Engineer: The target is an antibiotic biosynthesis monooxygenase from Alphaproteobacteria, with this sequence: MILERALITVKPGQAEAFKAAFALARPHIEGSKGCRKVEMRPGIENPEDFLLLVWWDMLEDHTVGFRQSDAFTQWRAILGPLFAAPPAVVHHEEPL

The starting nanobody, numbered sequentially along its chain, is: DVQLVESGGGLVQAGGSLRVSCAASGRTSRIQVVGWFRQAPGKEREFVAAIDGYYDNAYYADSVKGRFTISRDSAKNTVYLQMNSLKPEDTAVYYCAAVFVGRYSGRLREKGFSYWGQGTQVTVSS

Structure prediction before any mutation:
Amino acid sequence: MILERALITVKPGQAEAFKAAFALARPHIEGSKGCRKVEMRPGIENPEDFLLLVWWDMLEDHTVGFRQSDAFTQWRAILGPLFAAPPAVVHHEEPL
Amino acid sequence: DVQLVESGGGLVQAGGSLRVSCAASGRTSRIQVVGWFRQAPGKEREFVAAIDGYYDNAYYADSVKGRFTISRDSAKNTVYLQMNSLKPEDTAVYYCAAVFVGRYSGRLREKGFSYWGQGTQVTVSS
Repeated sequence: MILERALITVKPGQAEAFKAAFALARPHIEGSKGCRKVEMRPGIENPEDFLLLVWWDMLEDHTVGFRQSDAFTQWRAILGPLFAAPPAVVHHEEPL
Repeated sequence: DVQLVESGGGLVQAGGSLRVSCAASGRTSRIQVVGWFRQAPGKEREFVAAIDGYYDNAYYADSVKGRFTISRDSAKNTVYLQMNSLKPEDTAVYYCAAVFVGRYSGRLREKGFSYWGQGTQVTVSS
């Protein structure tokens, strides 16, 4: 199991719209093969910054399975318009 | 190990259009973001536009919004910048830049990109 961490900056003034959009987008990623858990955390210091955490069974469930799926097409159609910049995405192994 | 080659620069009259291209070779499947930067004589290199290959989102500097369009042809590993309604202040060397997934910091600035082309000159005459 691996952790996806995405840093997302939304367009100025769009933090509340992004929260509403995430509620619509959430089922698409949660229903994806190998997805165990999804968290979206609004930033405290900068409320227009968001932290996305996703637990995947395998790296390829995210980087191949989800990215090539109809679920990803829906996910990006809902959330993508609100991004101020490309999300910064990294992955982490199991905790020590 | 990505190489970036810009082409399509030239001389154009104000109000005209020009398209520049950035052809990528090497480990292109690792690229997350391709960006265009420009540098006018005596000025710092500045962000123009970027495209995220995963989300297919485009991002633009305020000075070019509505006039410039970035697009991507994945089959050719090529990114285009269509520049319409060109102004003399758009005169610059245009640089293509790329960064791999996992290395992109979340900011569209010069220091955030790992690979650079040699640049193509765009000159807009009055």

Analyst: All structures and effects on binding here are computed estimates, untested by experiment.

Engineer: Does the Y55L/G102F/L108F variant hold on to the target more tightly?

Analyst: Seemingly not; its predicted grip loosens. In CDR2, Y55 lies against the target's F72, W75, R76, F83 and P87 and hydrogen-bonds to W75. Leucine loses both W75 and P87. In CDR3, F102 gives up glycine's backbone hydrogen bond with target V89 and rests on P86, while F108 adds contact with A85. The whole pose shifts, so blame is hard to assign.

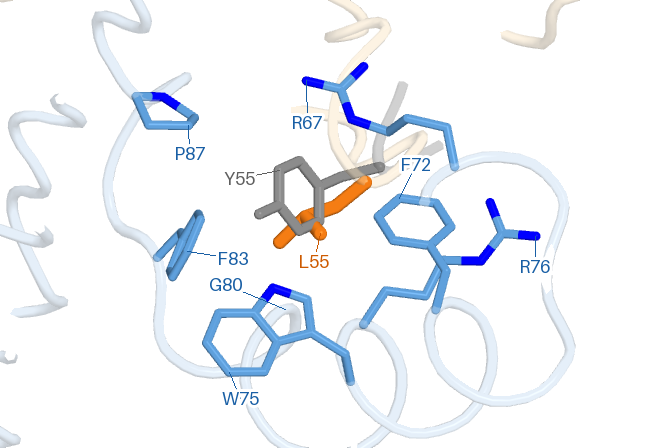
Y55L near target F72, W75, R76 and F83, with the old side chain gray, the new one orange and target residues blue. These views use one predicted model apiece and draw its polar contacts as dashes; the discussion ignores those that don't recur across predictions.

Engineer: What's your best estimate of whether Y54F/V101E/G112D strengthens, weakens or preserves binding?

Analyst: Strengthens, by this estimate, and all three swaps carry forward. In CDR3, V101 only grazes target V89, whereas glutamate forms a salt bridge with the target's R67, a plausible source of the gain. F54 in CDR2 keeps tyrosine's packing on R67 and backbone hydrogen bond to R76. Position 112 has no lasting target contact either way.

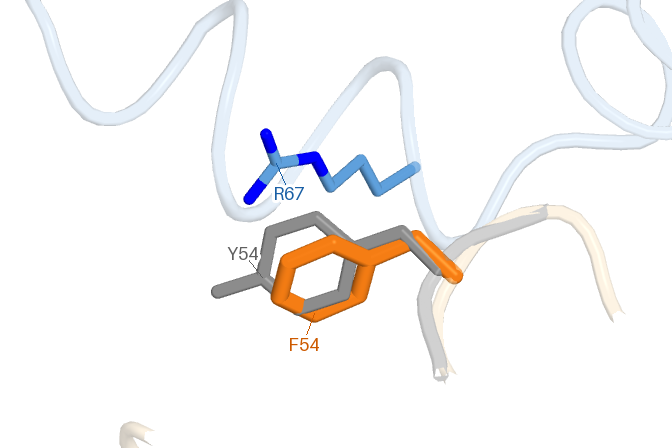
Y54F beside target R67.

Engineer: With Y104D/L108R, would the binder hold the target more firmly?

Analyst: No, far less firmly in the prediction. These CDR3 residues both cover target P86, and Y104 also covers P87 and A88. D104 instead pairs with the target's R5 and touches V90, while R108 moves to A84 and A85. The new polar bonds apparently cannot repay uncovering the nonpolar proline rings.

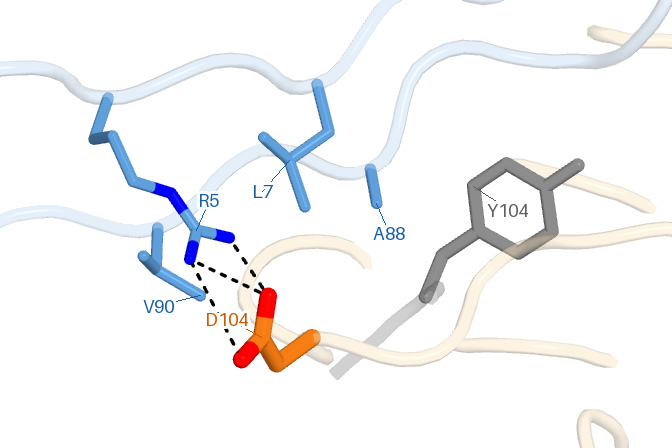
Y104D near target R5, A88 and V90, with the old binder laid onto the new pose.

Engineer: What's the likely effect of F54Y/E101V?

Analyst: Likely a loss in binding. Y54 gains a hydrogen bond to target H62, but V101 cannot form the salt bridge to R67, and the binder's D56 loses its bridge to R76. Since D112 stays while the other two swaps are reversed, the earlier gain probably depends on F54, E101 or both.

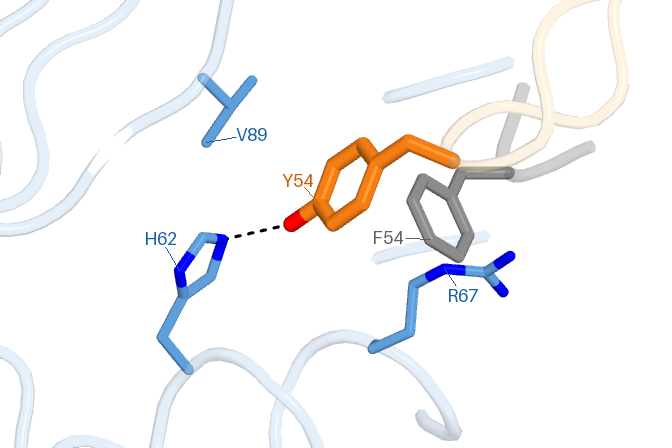
F54Y near target H62 and R67.

Engineer: If we make Y59Q/Y104S, do we lose affinity?

Analyst: Yes, predicted affinity falls sharply. Y59 in CDR2 spans the target loop from F83 to P86, but glutamine reaches only A85. S104 leaves target P86, P87 and A88 for a backbone hydrogen bond to R5. The binder's R103 fills in partly, yet removing two broad rings probably costs too much packing.

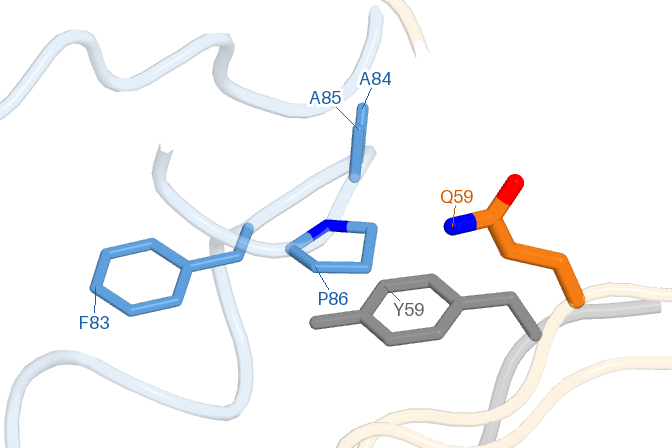
Y59Q beside target F83, A84, A85 and P86.

Engineer: What does Y55G/Y104W do to the strength of the complex?

Analyst: The models say it weakens it. Lacking a side chain, G55 only brushes the target's F72 and R76, and the neighboring CDR2 contacts rearrange. W104 still covers target P86 and A88 and hydrogen-bonds to the P86 backbone. That makes the vacated space at 55 the likelier cause, though neither swap appears alone.

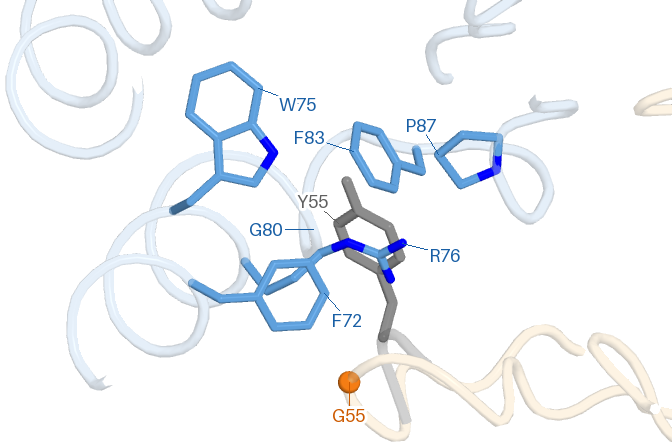
Y55G near target F72, W75, R76 and F83.

Engineer: Does the F54Q/Y59N variant grip the target more tightly?

Analyst: Seemingly not; the predicted grip is much looser. F54 normally lies on target R67, and Y59 along F83 to P86. Small polar amides plausibly make poor substitutes for those rings, but the variant has no reliable placement, so its contacts cannot be read.

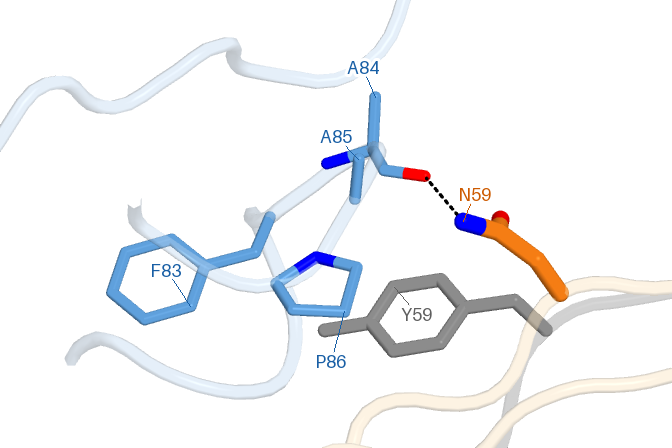
Y59N with target F83, A84, A85 and P86.

Engineer: Would you estimate that Q32H/G53L strengthens, weakens or preserves binding?

Analyst: Strengthens, by this estimate, and the pair joins the best design so far. In CDR1, Q32 hydrogen-bonds to the backbone of target P87, while histidine only skims P86 and P87. Neither glycine nor leucine at 53 in CDR2 makes steady target contact. The contacts don't explain this gain.

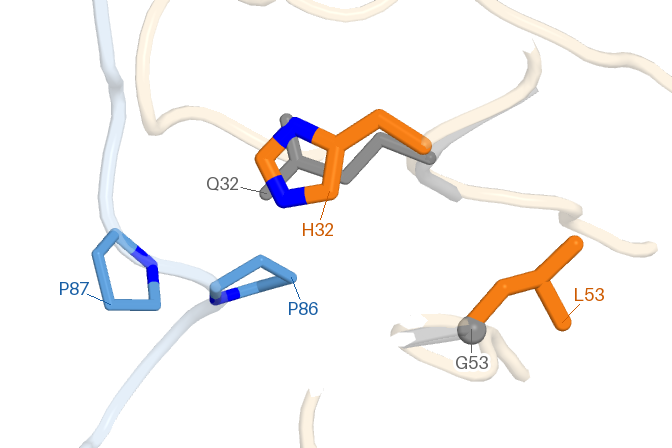
Q32H/G53L near target P86 and P87.

Engineer: Would Y59M/E101Y give the binder a firmer hold?

Analyst: No, a far weaker one is predicted, with no trustworthy pose. The swaps remove the ring lying on target A84, A85 and P86, along with the charge that pairs with R67. Methionine is hydrophobic but lacks tyrosine's flat face and hydroxyl. Either loss could matter.

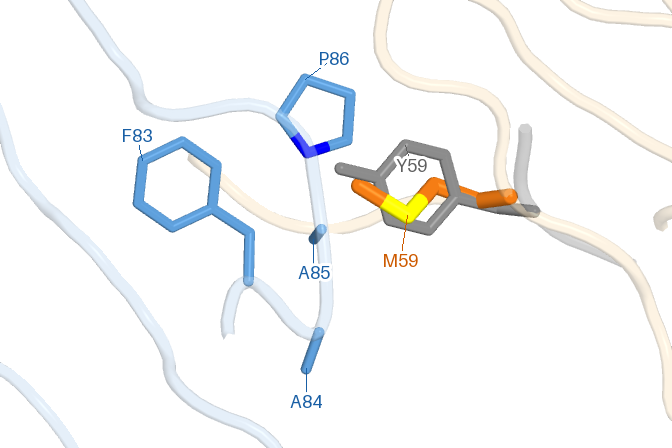
Y59M with target F83, A84, A85 and P86.

Engineer: What effect should we expect from F100L/S114K?

Analyst: Likely a gain in binding, and both swaps are kept. Neither CDR3 position touches the target steadily, before or after. Elsewhere, the binder's Y59 and Y104 gain hydrogen bonds to the backbones of target A85 and P87, and S105 bonds through its backbone to R5. Some contacts go, including G102's bond to target V89. The swaps may work indirectly, by changing how the loop sits.

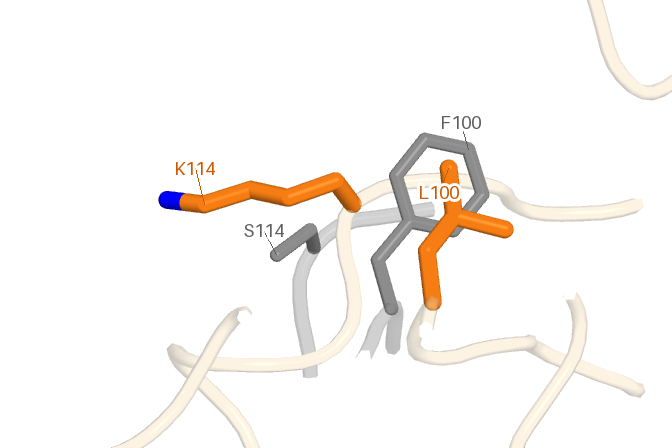
F100L/S114K, with no target residue close enough to be drawn.

Engineer: Do we lose affinity with F54N/Y59E/S105F?

Analyst: Yes, predicted affinity drops steeply. N54 keeps the contacts with target R67 and R76, and F105 in CDR3 keeps the bond to R5 while adding packing on V90. E59, however, touches only target A85, losing A84, P86 and the backbone hydrogen bond. A charge probably suits that nonpolar stretch poorly. The binder's D56 and N57 also lose their bonds to R76 and G80.

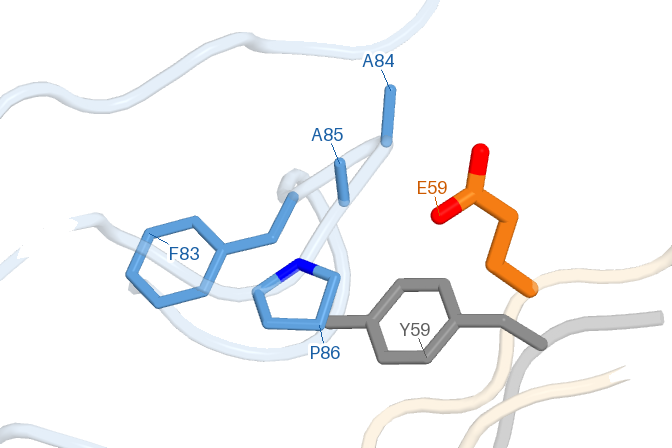
Y59E beside target F83, A84, A85 and P86.

Engineer: How does G102W/L108I affect the strength of the complex?

Analyst: It greatly weakens it in the models. G102 hardly meets target V89 and V90, whereas tryptophan packs on P86 and A88 and makes backbone hydrogen bonds. I108 stays on P86 as leucine does. But the binder's E101 loses its bridge to R67, and Y104 lets go of P87. Bulk at 102 may gain local contacts at its neighbors' expense.

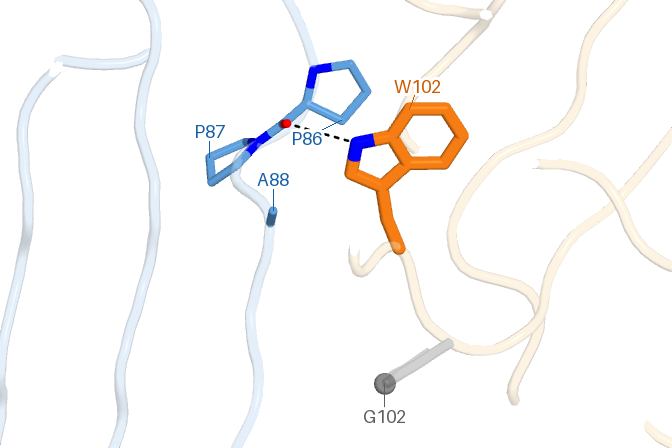
G102W near target P86, P87 and A88, with the old binder laid onto the new pose.

Engineer: Does the H32F/N57L variant hold on more tightly?

Analyst: Seemingly not; its predicted grip loosens greatly. F32 packs on target P87 and V89, where histidine makes only glancing contact with P87. L57 in CDR2 touches target R76, G80 and F83, but cannot make asparagine's hydrogen bond to the G80 backbone. The binder's D56 also loses its bridge to R76. The added packing apparently fails to offset these polar losses.

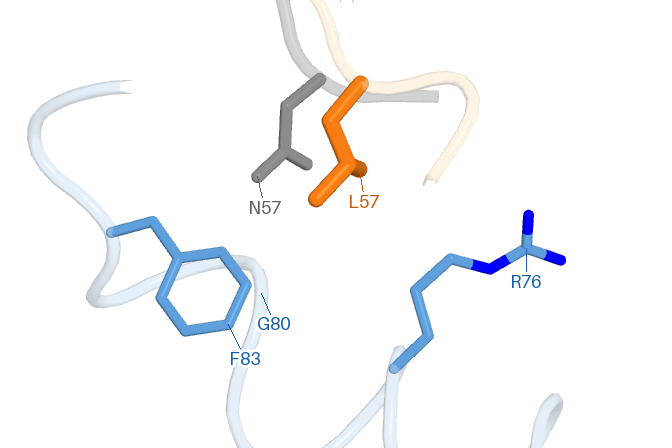
N57L near target R76, G80 and F83.

Engineer: By your estimate, does D52L/S105R strengthen, weaken or preserve binding?

Analyst: Weakens it greatly, by this estimate. D52 in CDR2 rests against target P86, and the S105 backbone bonds to target R5. Arginine there might be repelled by R5, and leucine at 52 might disturb CDR2. No dependable pose emerges, so both ideas are conjecture.

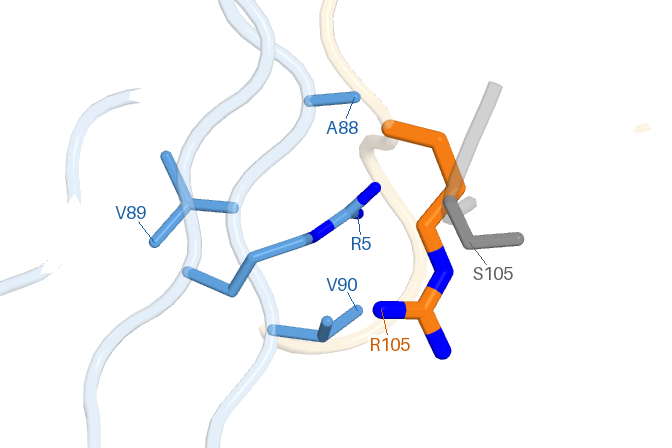
S105R near target R5, A88, V89 and V90, with the variant laid onto the earlier design's pose.

Engineer: With A58T/K111S, would the binder hold on more firmly?

Analyst: No, it is predicted to hold about as firmly as before. Neither 58 in CDR2 nor 111 in CDR3 has sustained target contact with either side chain, which fits the lack of effect. The best design so far stays unchanged.

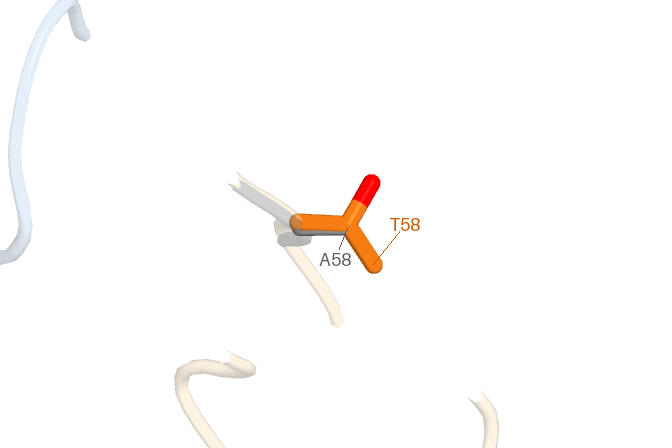
A58T, with no target residue close enough to be drawn.

Engineer: What is F54L/N57E likely to do?

Analyst: Likely a loss in binding. L54 keeps phenylalanine's contacts with target R67 and R76 and adds F72. E57 still touches target G80, but loses the hydrogen bond, since a carboxylate cannot donate one to a backbone carbonyl. That may be the cost, although the binder's Y59 and S105 also lose their bonds to A85 and R5.

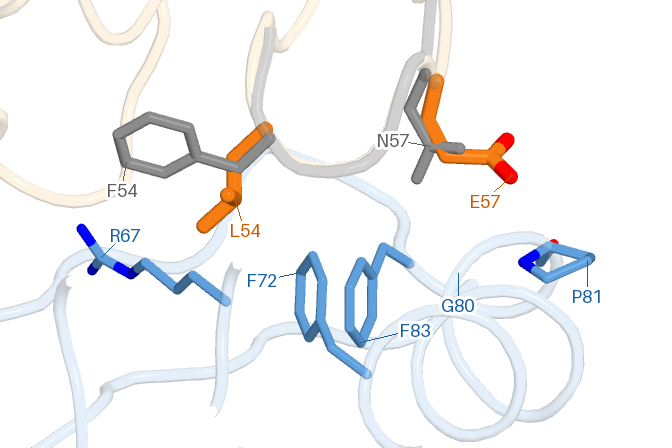
F54L/N57E near target R67, F72, G80 and F83.

Engineer: Which design comes out best overall?

Analyst: The one carrying Q32H/G53L/Y54F/F100L/V101E/G112D/S114K. It is predicted to bind far better than the start, with a confidently modeled interface: DVQLVESGGGLVQAGGSLRVSCAASGRTSRIHVVGWFRQAPGKEREFVAAIDLFYDNAYYADSVKGRFTISRDSAKNTVYLQMNSLKPEDTAVYYCAAVLEGRYSGRLREKDFKYWGQGTQVTVSS

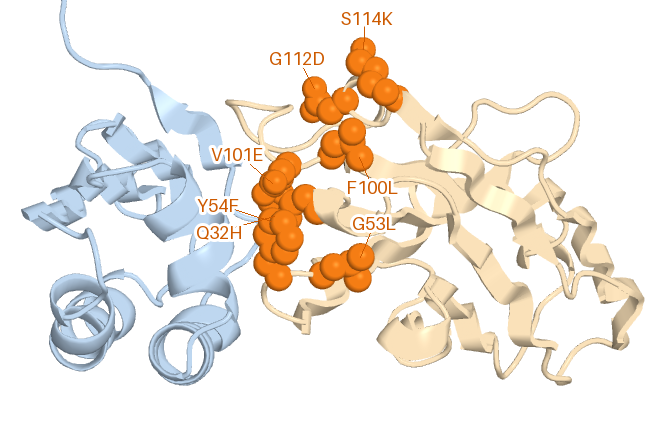
The whole final complex, with the target pale blue, the binder pale orange and side chains that differ from the start as orange spheres.

Engineer: What does this target want from a binder?

Analyst: The predictions favor broad rings on its nonpolar surfaces. Binder Y55 sits against target F72, W75, R76 and F83, Y59 along A84 to P86, and Y104 over P87 and A88. Every variant replacing one of these tyrosines fares worse, though always alongside other swaps. The binder's V33, D52 and L108 also surround target P86.

Around that packing, the models favor acids facing the target's helical arginines, E101 with R67 and D56 with R76. They also favor F54 against target R67, a hydrogen-bond donor like N57 for the G80 backbone, and S105 beside R5.

They disfavor small or charged replacements for the tyrosines, bulk at binder position 102, and extra packing that costs existing polar bonds. Positions with little direct contact still deserve attention, since the pairs H32/L53 and L100/K114 each improve predicted binding.